The target is a LytTR family DNA-binding domain-containing protein from Lactobacillaceae, possibly represented here by a single domain. Its binding site combines loops and strands with parts of neighboring helices.

Target sequence: MAEKQNEAAAYHRENLFSYKIGPRFFSLPLKEVVYLYTEKENPGHINLLAVTRKVTFPGNLNALEAQYPMLFRCDKSYLVNLSNIANYDSKTRSLSFIDGSEAKVSFRKSRELVAKLKQMM

Starting design, a 73-residue minibinder: DEANRLRIRVIRVQARFILRNAPPDERRELRRLLRERMRGLEEKSPAELAAIFDEFSSIRQRVLKEKLLAEAQ

Backbone model:
């Protein structure tokens, strides 16, 4: 039941972010995910920003949030990897990411964000 | 290639924020370390760049955590 191959595969899957475009599957180390976001102009699609790639794929942020509980839903359009936050300015509630971009965090999510940053780091 | 260029940009942004958030008593030493690691980034192999990314991520996460803890007075 708990074979070494099965345990290694499960561990490996927990460390990967995976997506699909048509019949093709893609993956990357989860630590390389910076953020995922949606745009009103392109419904049903997810934009991924990672350390080594930028890609758009069909998907749903709610489903991805459920599948990747280590990612943080900082608003309805963004799902972010807290491990790749470069800075958080509590006065403006502005997140800076390691790609140089920024996002705002609602007041309602700000206390949870700070608690998670202190715990994860 | 493109993946390497993106990773190099991320490494440089990480270094900038590390120094911006560094405690005063660590800033000189961190600046020296980051400068040394960043020498010749465009000449480094993908494996070397990945190792630098991991090292800078660890430093950045610690420095950011300490900054946030200090601000939570």
């Amino acid at each position: 039941m708990a074979e070494k191959q099965n345990e290694a595969a499960a561990y490996h899957r927990e460390n990967l972010f995976s997506y699909k475009i048509g019949p093709r599957f893609f993956s990357l180390p989860l630590k390389e995910v910076v953020y995922l976001y949606t745009e009103k102009e392109n419904p049903g699609h997810i934009n991924l920003l990672a350390v080594t790639r930028k890609v758009t794929f069909p998907g749903n942020l709610n489903a991805l949030e459920a599948q990747y509980p280590m990612l943080f839903r900082c608003d309805k359009s963004y799902l972010v990897n807290l491990s790749n936050i470069a800075n958080y300015d509590s006065k403006t509630r502005s997140l800076s990411f390691i790609d140089g971009s920024e996002a705002k965090v609602s007041f309602r999510k700000s206390r949870e964000l700070v608690a998670k940053l202190k715990q994860m780091m | 290639d493109e993946a390497n260029r993106l990773r190099i940009r991320v490494i440089r942004v990480q270094a900038r924020f590390i120094l911006r958030n560094a405690p005063p008593d660590e800033r000189r030493e961190l600046r020296r370390l980051l400068r040394e690691r960043m020498r010749g980034l465009e000449e480094k192999s993908p494996a070397e760049l990945a190792a630098i990314f991991d090292e800078f991520s660890s430093i950045r996460q610690r420095v950011l955590k300490e900054k946030l803890l200090a601000e939570a007075q």

The binder's first and third helices lie across target Val51, Thr52, Ser83 to Asn87 and Ile98, with Lys31 and Glu32 toward one side and Leu117 to Met121 toward the other. All structures and outcomes here are computed, and none comes from a binding measurement.

## Trial 1: Phe53His

Binder Phe53, in helix 3, rests against target Val51 and Ile98. The predicted outcome of Phe53His for engagement of the target is a loss. Histidine keeps Val51 but loses Ile98, and binder Asp54 loses its salt bridge to target Lys31. A smaller, more polar ring probably covers this hydrophobic patch less well. Phe53 stays.

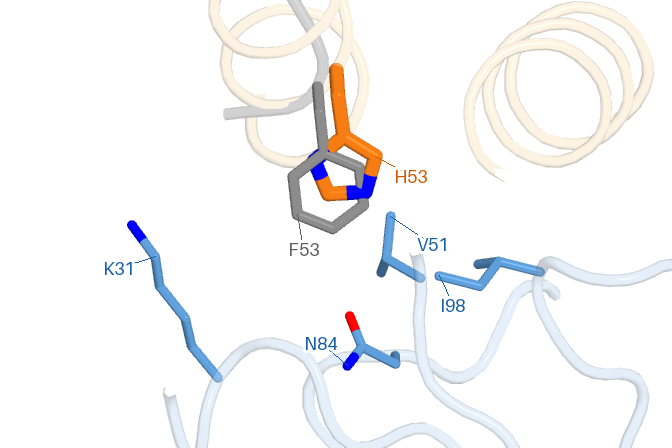
Phe53His with target Lys31, Val51, Asn84 and Ile98, showing the old side chain in gray, the new one in orange and target residues in blue. These views use one predicted model apiece and draw its polar contacts as dashes; the text follows the consensus of the predictions, so the two can differ.

## Trial 2: Arg7Glu

Binder Arg7, in helix 1, forms a salt bridge with target Glu32 and touches Val51. According to the prediction, Arg7Glu makes the binder no better or worse at holding the target. Glutamate gives up the bridge but contacts Val51 and Thr52, with a backbone-to-backbone hydrogen bond to Val51. The bridge seems replaceable, though the working design keeps Arg7.

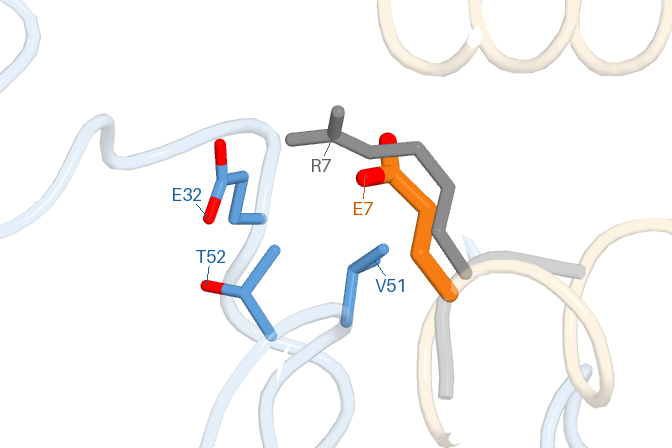
Arg7Glu with target Glu32, Val51 and Thr52.

## Trial 3: Val13Asn and Met38Gln

Binder Val13, in helix 1, lies against target Ile98 and Gly100, while Met38, in helix 2, has no consistent target contact. Together, Val13Asn and Met38Gln likely favor complex formation. Asn13 hydrogen-bonds to the backbone of target Ile98 and Asp99, and Gln38 stays off the interface. An amide plausibly suits the loop's exposed backbone, but neither substitution is tested alone. Both enter the working design.

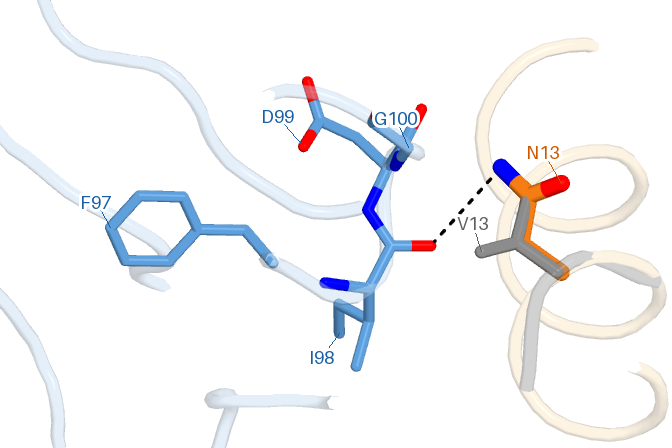
Val13Asn with target Phe97, Ile98, Asp99 and Gly100.

## Trial 4: Arg62Asn

Binder Arg62, in helix 3, only grazes target Met121. For engagement of the target, Arg62Asn is predicted to bring essentially no change. Asparagine finds no lasting partner, and binder Phe17 and Asn21 lose their contacts with target Asn87. Position 62 is probably too peripheral to matter much, and the substitution is dropped.

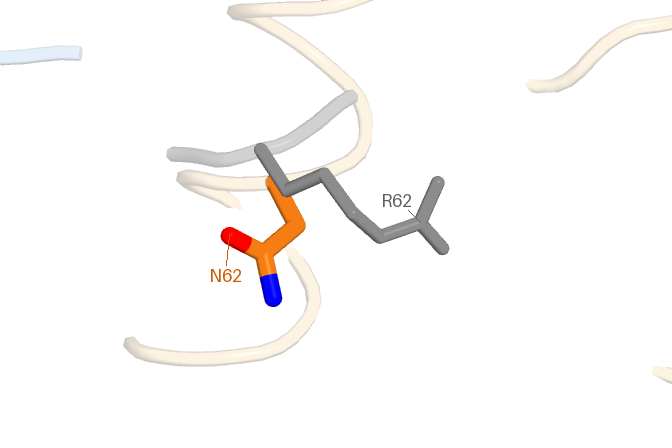
Arg62Asn, with no target residue near enough to be drawn.

## Trial 5: Phe17Trp

Binder Phe17, in helix 1, covers target Ala86, Asn87 and Ser96. According to the prediction, Phe17Trp makes the binder much worse at holding the target. Tryptophan retains only Ala86. Binder Asn13 also loses its hydrogen bond to target Ile98, and binder Asn21 and Leu64 part from Asn87. The larger ring may fit poorly against these strands and displace its neighbors. Phe17 is retained.

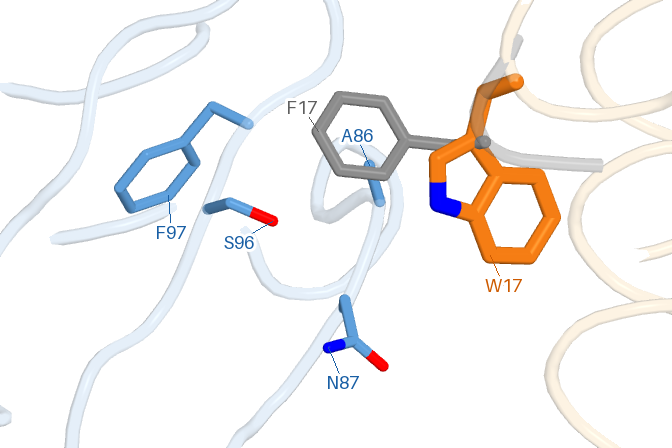
Phe17Trp with target Ala86, Asn87, Ser96 and Phe97.

## Trial 6: Arg9Glu

Binder Arg9, in helix 1, makes no persistent contact with the target. Arg9Glu likely leaves complex formation unaffected. Glutamate makes none either, suggesting that charge here counts for little. Binder Phe17 and Asn21 again let go of target Asn87 without evident cost. The working design is unchanged.

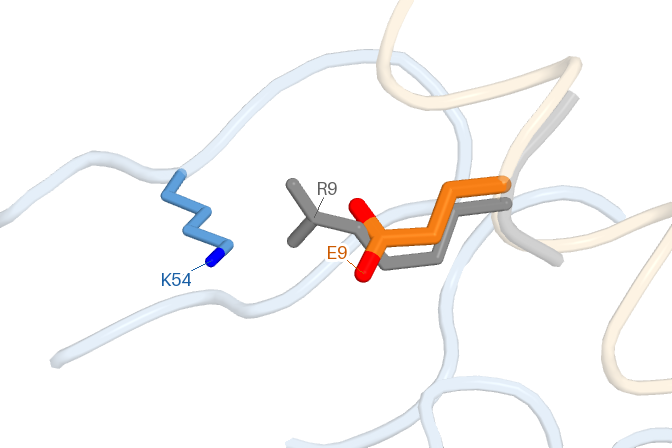
Arg9Glu with target Lys54.

## Trial 7: Leu64Phe

Binder Leu64, in helix 3, sits against target Ile85 and Asn87. The computed outcome of Leu64Phe for engagement of the target is an improvement. Phenylalanine keeps those partners and also reaches Leu117, although binder Asn21 loses its hydrogen bond to target Asn87. The ring probably fills hydrophobic space that leucine leaves open. Phe64 is carried forward.

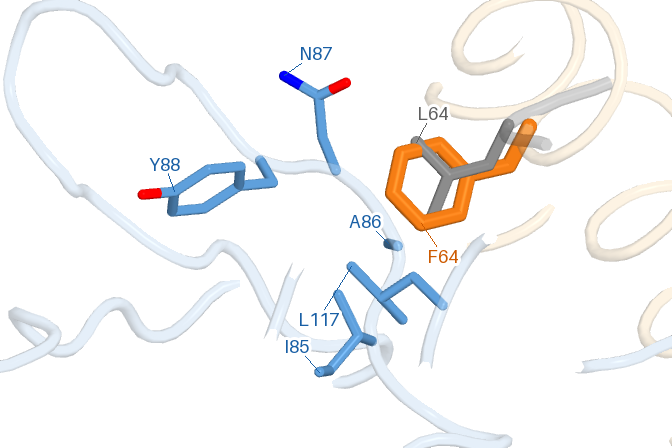
Leu64Phe with target Ile85, Ala86, Asn87, Tyr88 and Leu117.

## Trial 8: Leu6Met and Gln61Glu

Binder Leu6, in helix 1, touches target Thr52 and Arg53, and Gln61, in helix 3, hydrogen-bonds to the backbone of target Ser83. With Leu6Met and Gln61Glu, the binder is predicted to hold the target about as well as before. Methionine extends its reach to Val51 and Lys54, while glutamate, which lacks glutamine's hydrogen-bond donor, only brushes Ser83. The effects may cancel, or both may be small. Neither substitution is kept.

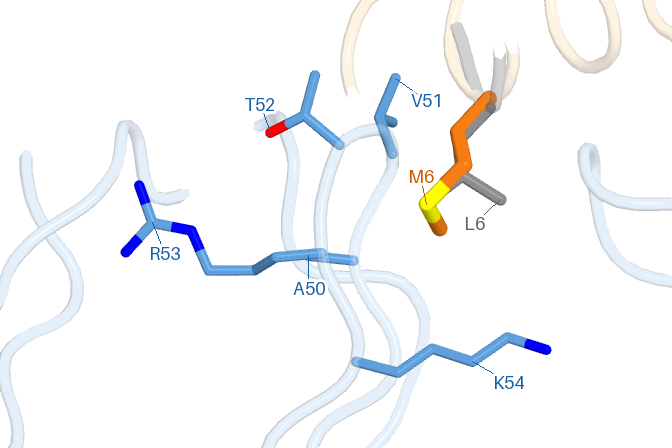
Leu6Met with target Ala50, Val51, Thr52, Arg53 and Lys54.

## Trial 9: Leu6Tyr

Binder Leu6 still lies against target Thr52 and Arg53. Leu6Tyr likely has no real effect on complex formation. Tyrosine meets the same residues, while binder Arg7 slips off Thr52. Extra bulk seems to add little along this polar loop, so the working design stands.

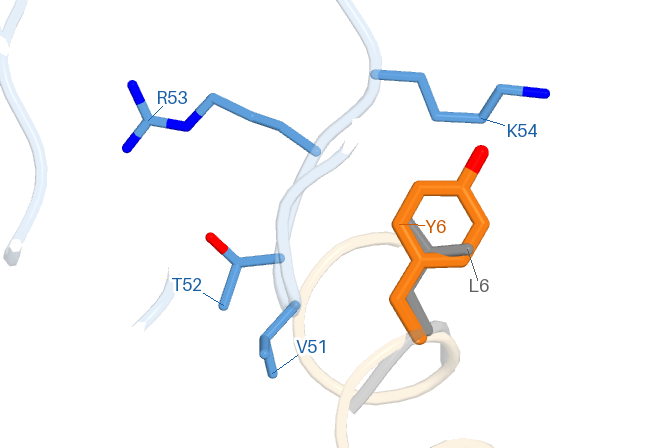
Leu6Tyr with target Val51, Thr52, Arg53 and Lys54.

## Trial 10: Arg9Met

In the working design, binder Arg9 lies near the like-charged target Lys54. The predicted outcome of Arg9Met is no appreciable change in engagement. Methionine removes that pairing and touches target Asp99. As with glutamate here, the result suggests a tolerant position where any repulsion is weak. Arg9 remains.

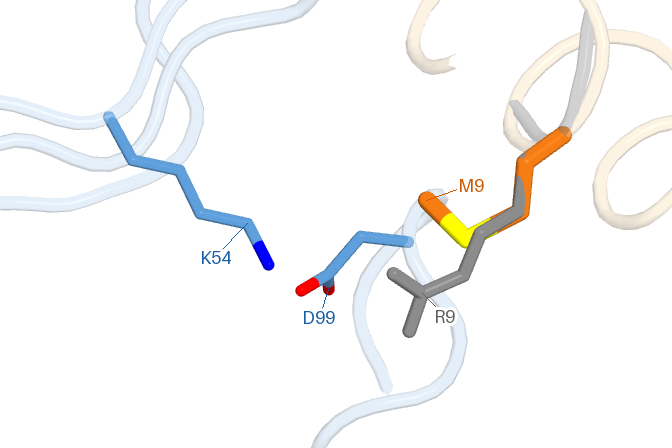
Arg9Met with target Lys54 and Asp99.

## Trial 11: Asn13Val and Leu68Glu

Binder Asn13 hydrogen-bonds to the backbone of target Asp99, and Leu68, in helix 3, rests on target Leu117. According to the prediction, Asn13Val with Leu68Glu makes the binder far worse at holding the target. Valine touches Ile98 and Asp99 without the hydrogen bond. Glutamate leaves Leu117 for Met121, and binder Leu69 loses target Lys118. Both the missing amide and a charge at a hydrophobic contact could contribute, and their shares cannot be separated. The pair is discarded.

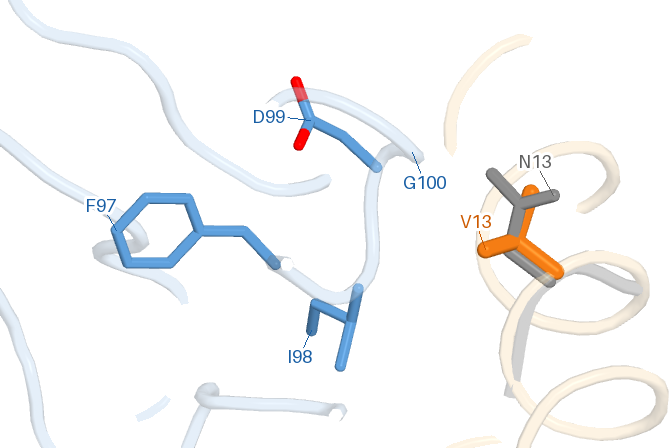
Asn13Val with target Phe97, Ile98, Asp99 and Gly100.

## Trial 12: Arg60His

Binder Arg60, in helix 3, hydrogen-bonds to the backbone of target Ser83 and Ile85 and leans on Ala86 and Ile98. Arg60His likely disfavors complex formation strongly. Histidine engages only Ala86, including a hydrogen bond to its backbone. Binder Phe17 also loses target Asn87 and Ser96, and binder Val10 loses Asp99. The short ring probably cannot match arginine's reach and its ability to donate to separate backbone carbonyls. Arg60 stays.

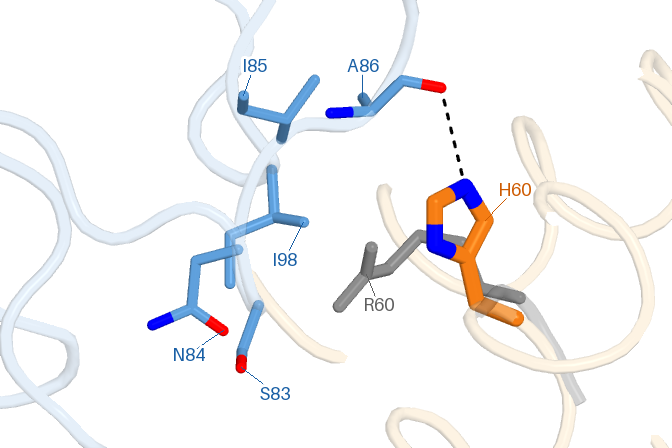
Arg60His with target Ser83, Asn84, Ile85, Ala86 and Ile98.

## Trial 13: Arg7Phe and Asp54Ile

Binder Arg7 forms a salt bridge to target Glu32 and contacts Val51 and Thr52, while Asp54, in helix 3, pairs with target Lys31. The modelled outcome of Arg7Phe with Asp54Ile is a large loss of engagement. Both bridges vanish: phenylalanine keeps the loop contacts, and isoleucine scarcely reaches Lys31. Binder Leu6 and Leu69 also lose target Thr52 and Lys118, respectively. Since Arg7Glu is tolerated, loss of the Glu32 bridge alone is an unlikely explanation. Removing Asp54, or placing hydrophobic groups beside the target's charges, may matter more. Neither substitution is adopted.

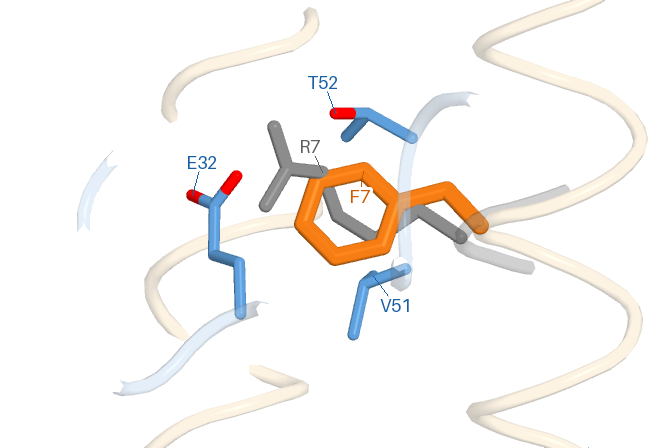
Arg7Phe with target Glu32, Val51 and Thr52.

## Trial 14: Leu6Lys

Binder Leu6 contacts target Thr52 and Arg53. According to the prediction, Leu6Lys makes the binder better at holding the target. Lysine touches only Thr52. Binder Phe53 gains contact with target Lys31, while binder Arg7 loses Val51 and Asn13 loses its hydrogen bond to Asp99. These contacts do not explain the gain, particularly with positive target residues nearby. Lys6 joins the working design.

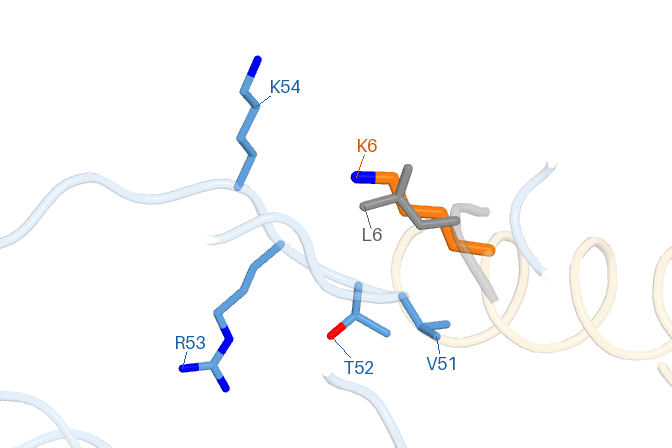
Leu6Lys with target Val51, Thr52, Arg53 and Lys54.

## Trial 15: Ala3His

Binder Ala3, near the start of helix 1, touches target Thr52. Ala3His likely leaves complex formation much as it is. Histidine keeps that contact, binder Lys6 gains a hydrogen bond to the Thr52 backbone, and binder Lys65 loses contact with target Met120. This edge seems to have room for a larger side chain without rewarding it. Ala3 is kept.

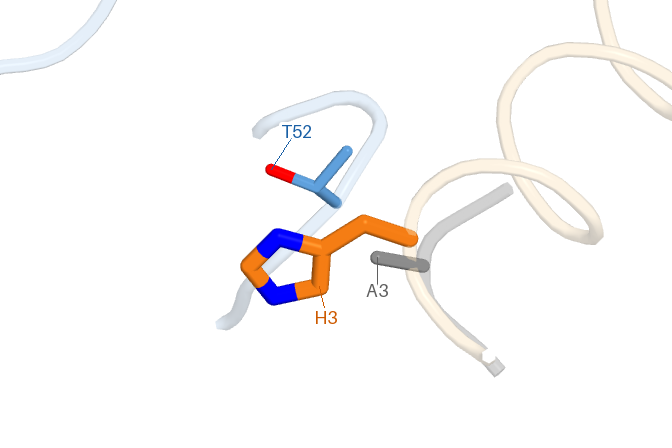
Ala3His with target Thr52.

## Trial 16: Leu69Ile and Ala72Gly

Near the end of helix 3, binder Leu69 rests against target Lys118, which Ala72 just skims. The predicted outcome of Leu69Ile with Ala72Gly is essentially no change in engagement. The new residues meet Lys118 much as the old ones do. Binder Lys65 and Leu68 also reach it, while Lys65 loses contact with target Met120. The helix end appears to accommodate modest changes of shape, and neither substitution is carried forward.

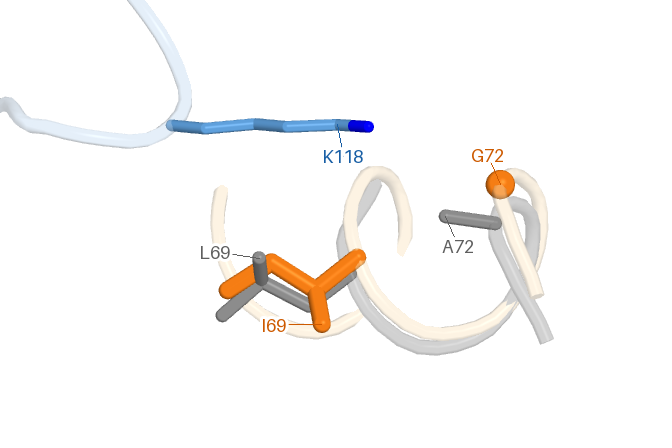
Leu69Ile and Ala72Gly with target Lys118.

## The resulting design

The best design overall comes from trial 14 and carries Leu6Lys, Val13Asn, Met38Gln and Leu64Phe. It is predicted to engage the target far better than the starting design, with a confidently modelled interface.

Final sequence: DEANRKRIRVIRNQARFILRNAPPDERRELRRLLRERQRGLEEKSPAELAAIFDEFSSIRQRVFKEKLLAEAQ

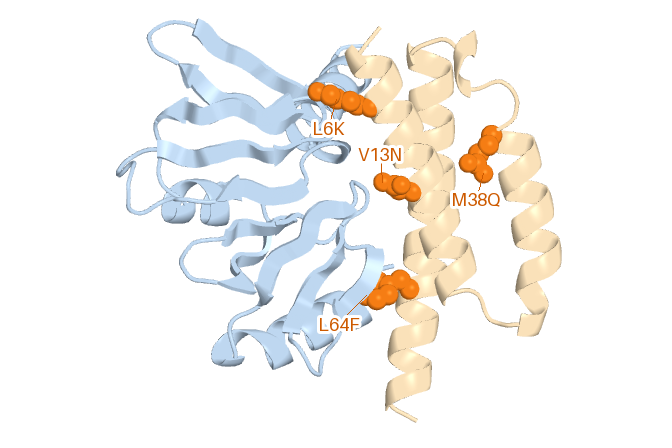
The whole final complex, with the target in pale blue, the binder in pale orange and side chains that differ from the start as orange spheres.

## What the target wants from a binder

The predictions favor hydrophobic side chains sized to their sites. Binder Phe53 joins Val10 around target Ile98, Phe17 lies over Ala86 and Ser96, and Phe64 spans Ile85, Asn87, Tyr88 and Leu117. Phenylalanine fares better than histidine at 53, tryptophan at 17 and leucine at 64.

They also favor donors for the target's exposed backbone, most clearly binder Arg60 against Ser83 and Ile85. Asn13 against the Ile98 loop, Asp54 beside target Lys31 and Leu68 on target Leu117 are worth keeping, although their support comes from paired substitutions. Lysine is preferred at binder position 6, for unclear reasons, while positions 3, 9, 62, 69 and 72 tolerate the changes tried.

The predictions argue against enlarging Phe17, shortening Arg60, making positions 7 and 54 hydrophobic together, or combining the loss of Asn13 with a negative charge at 68.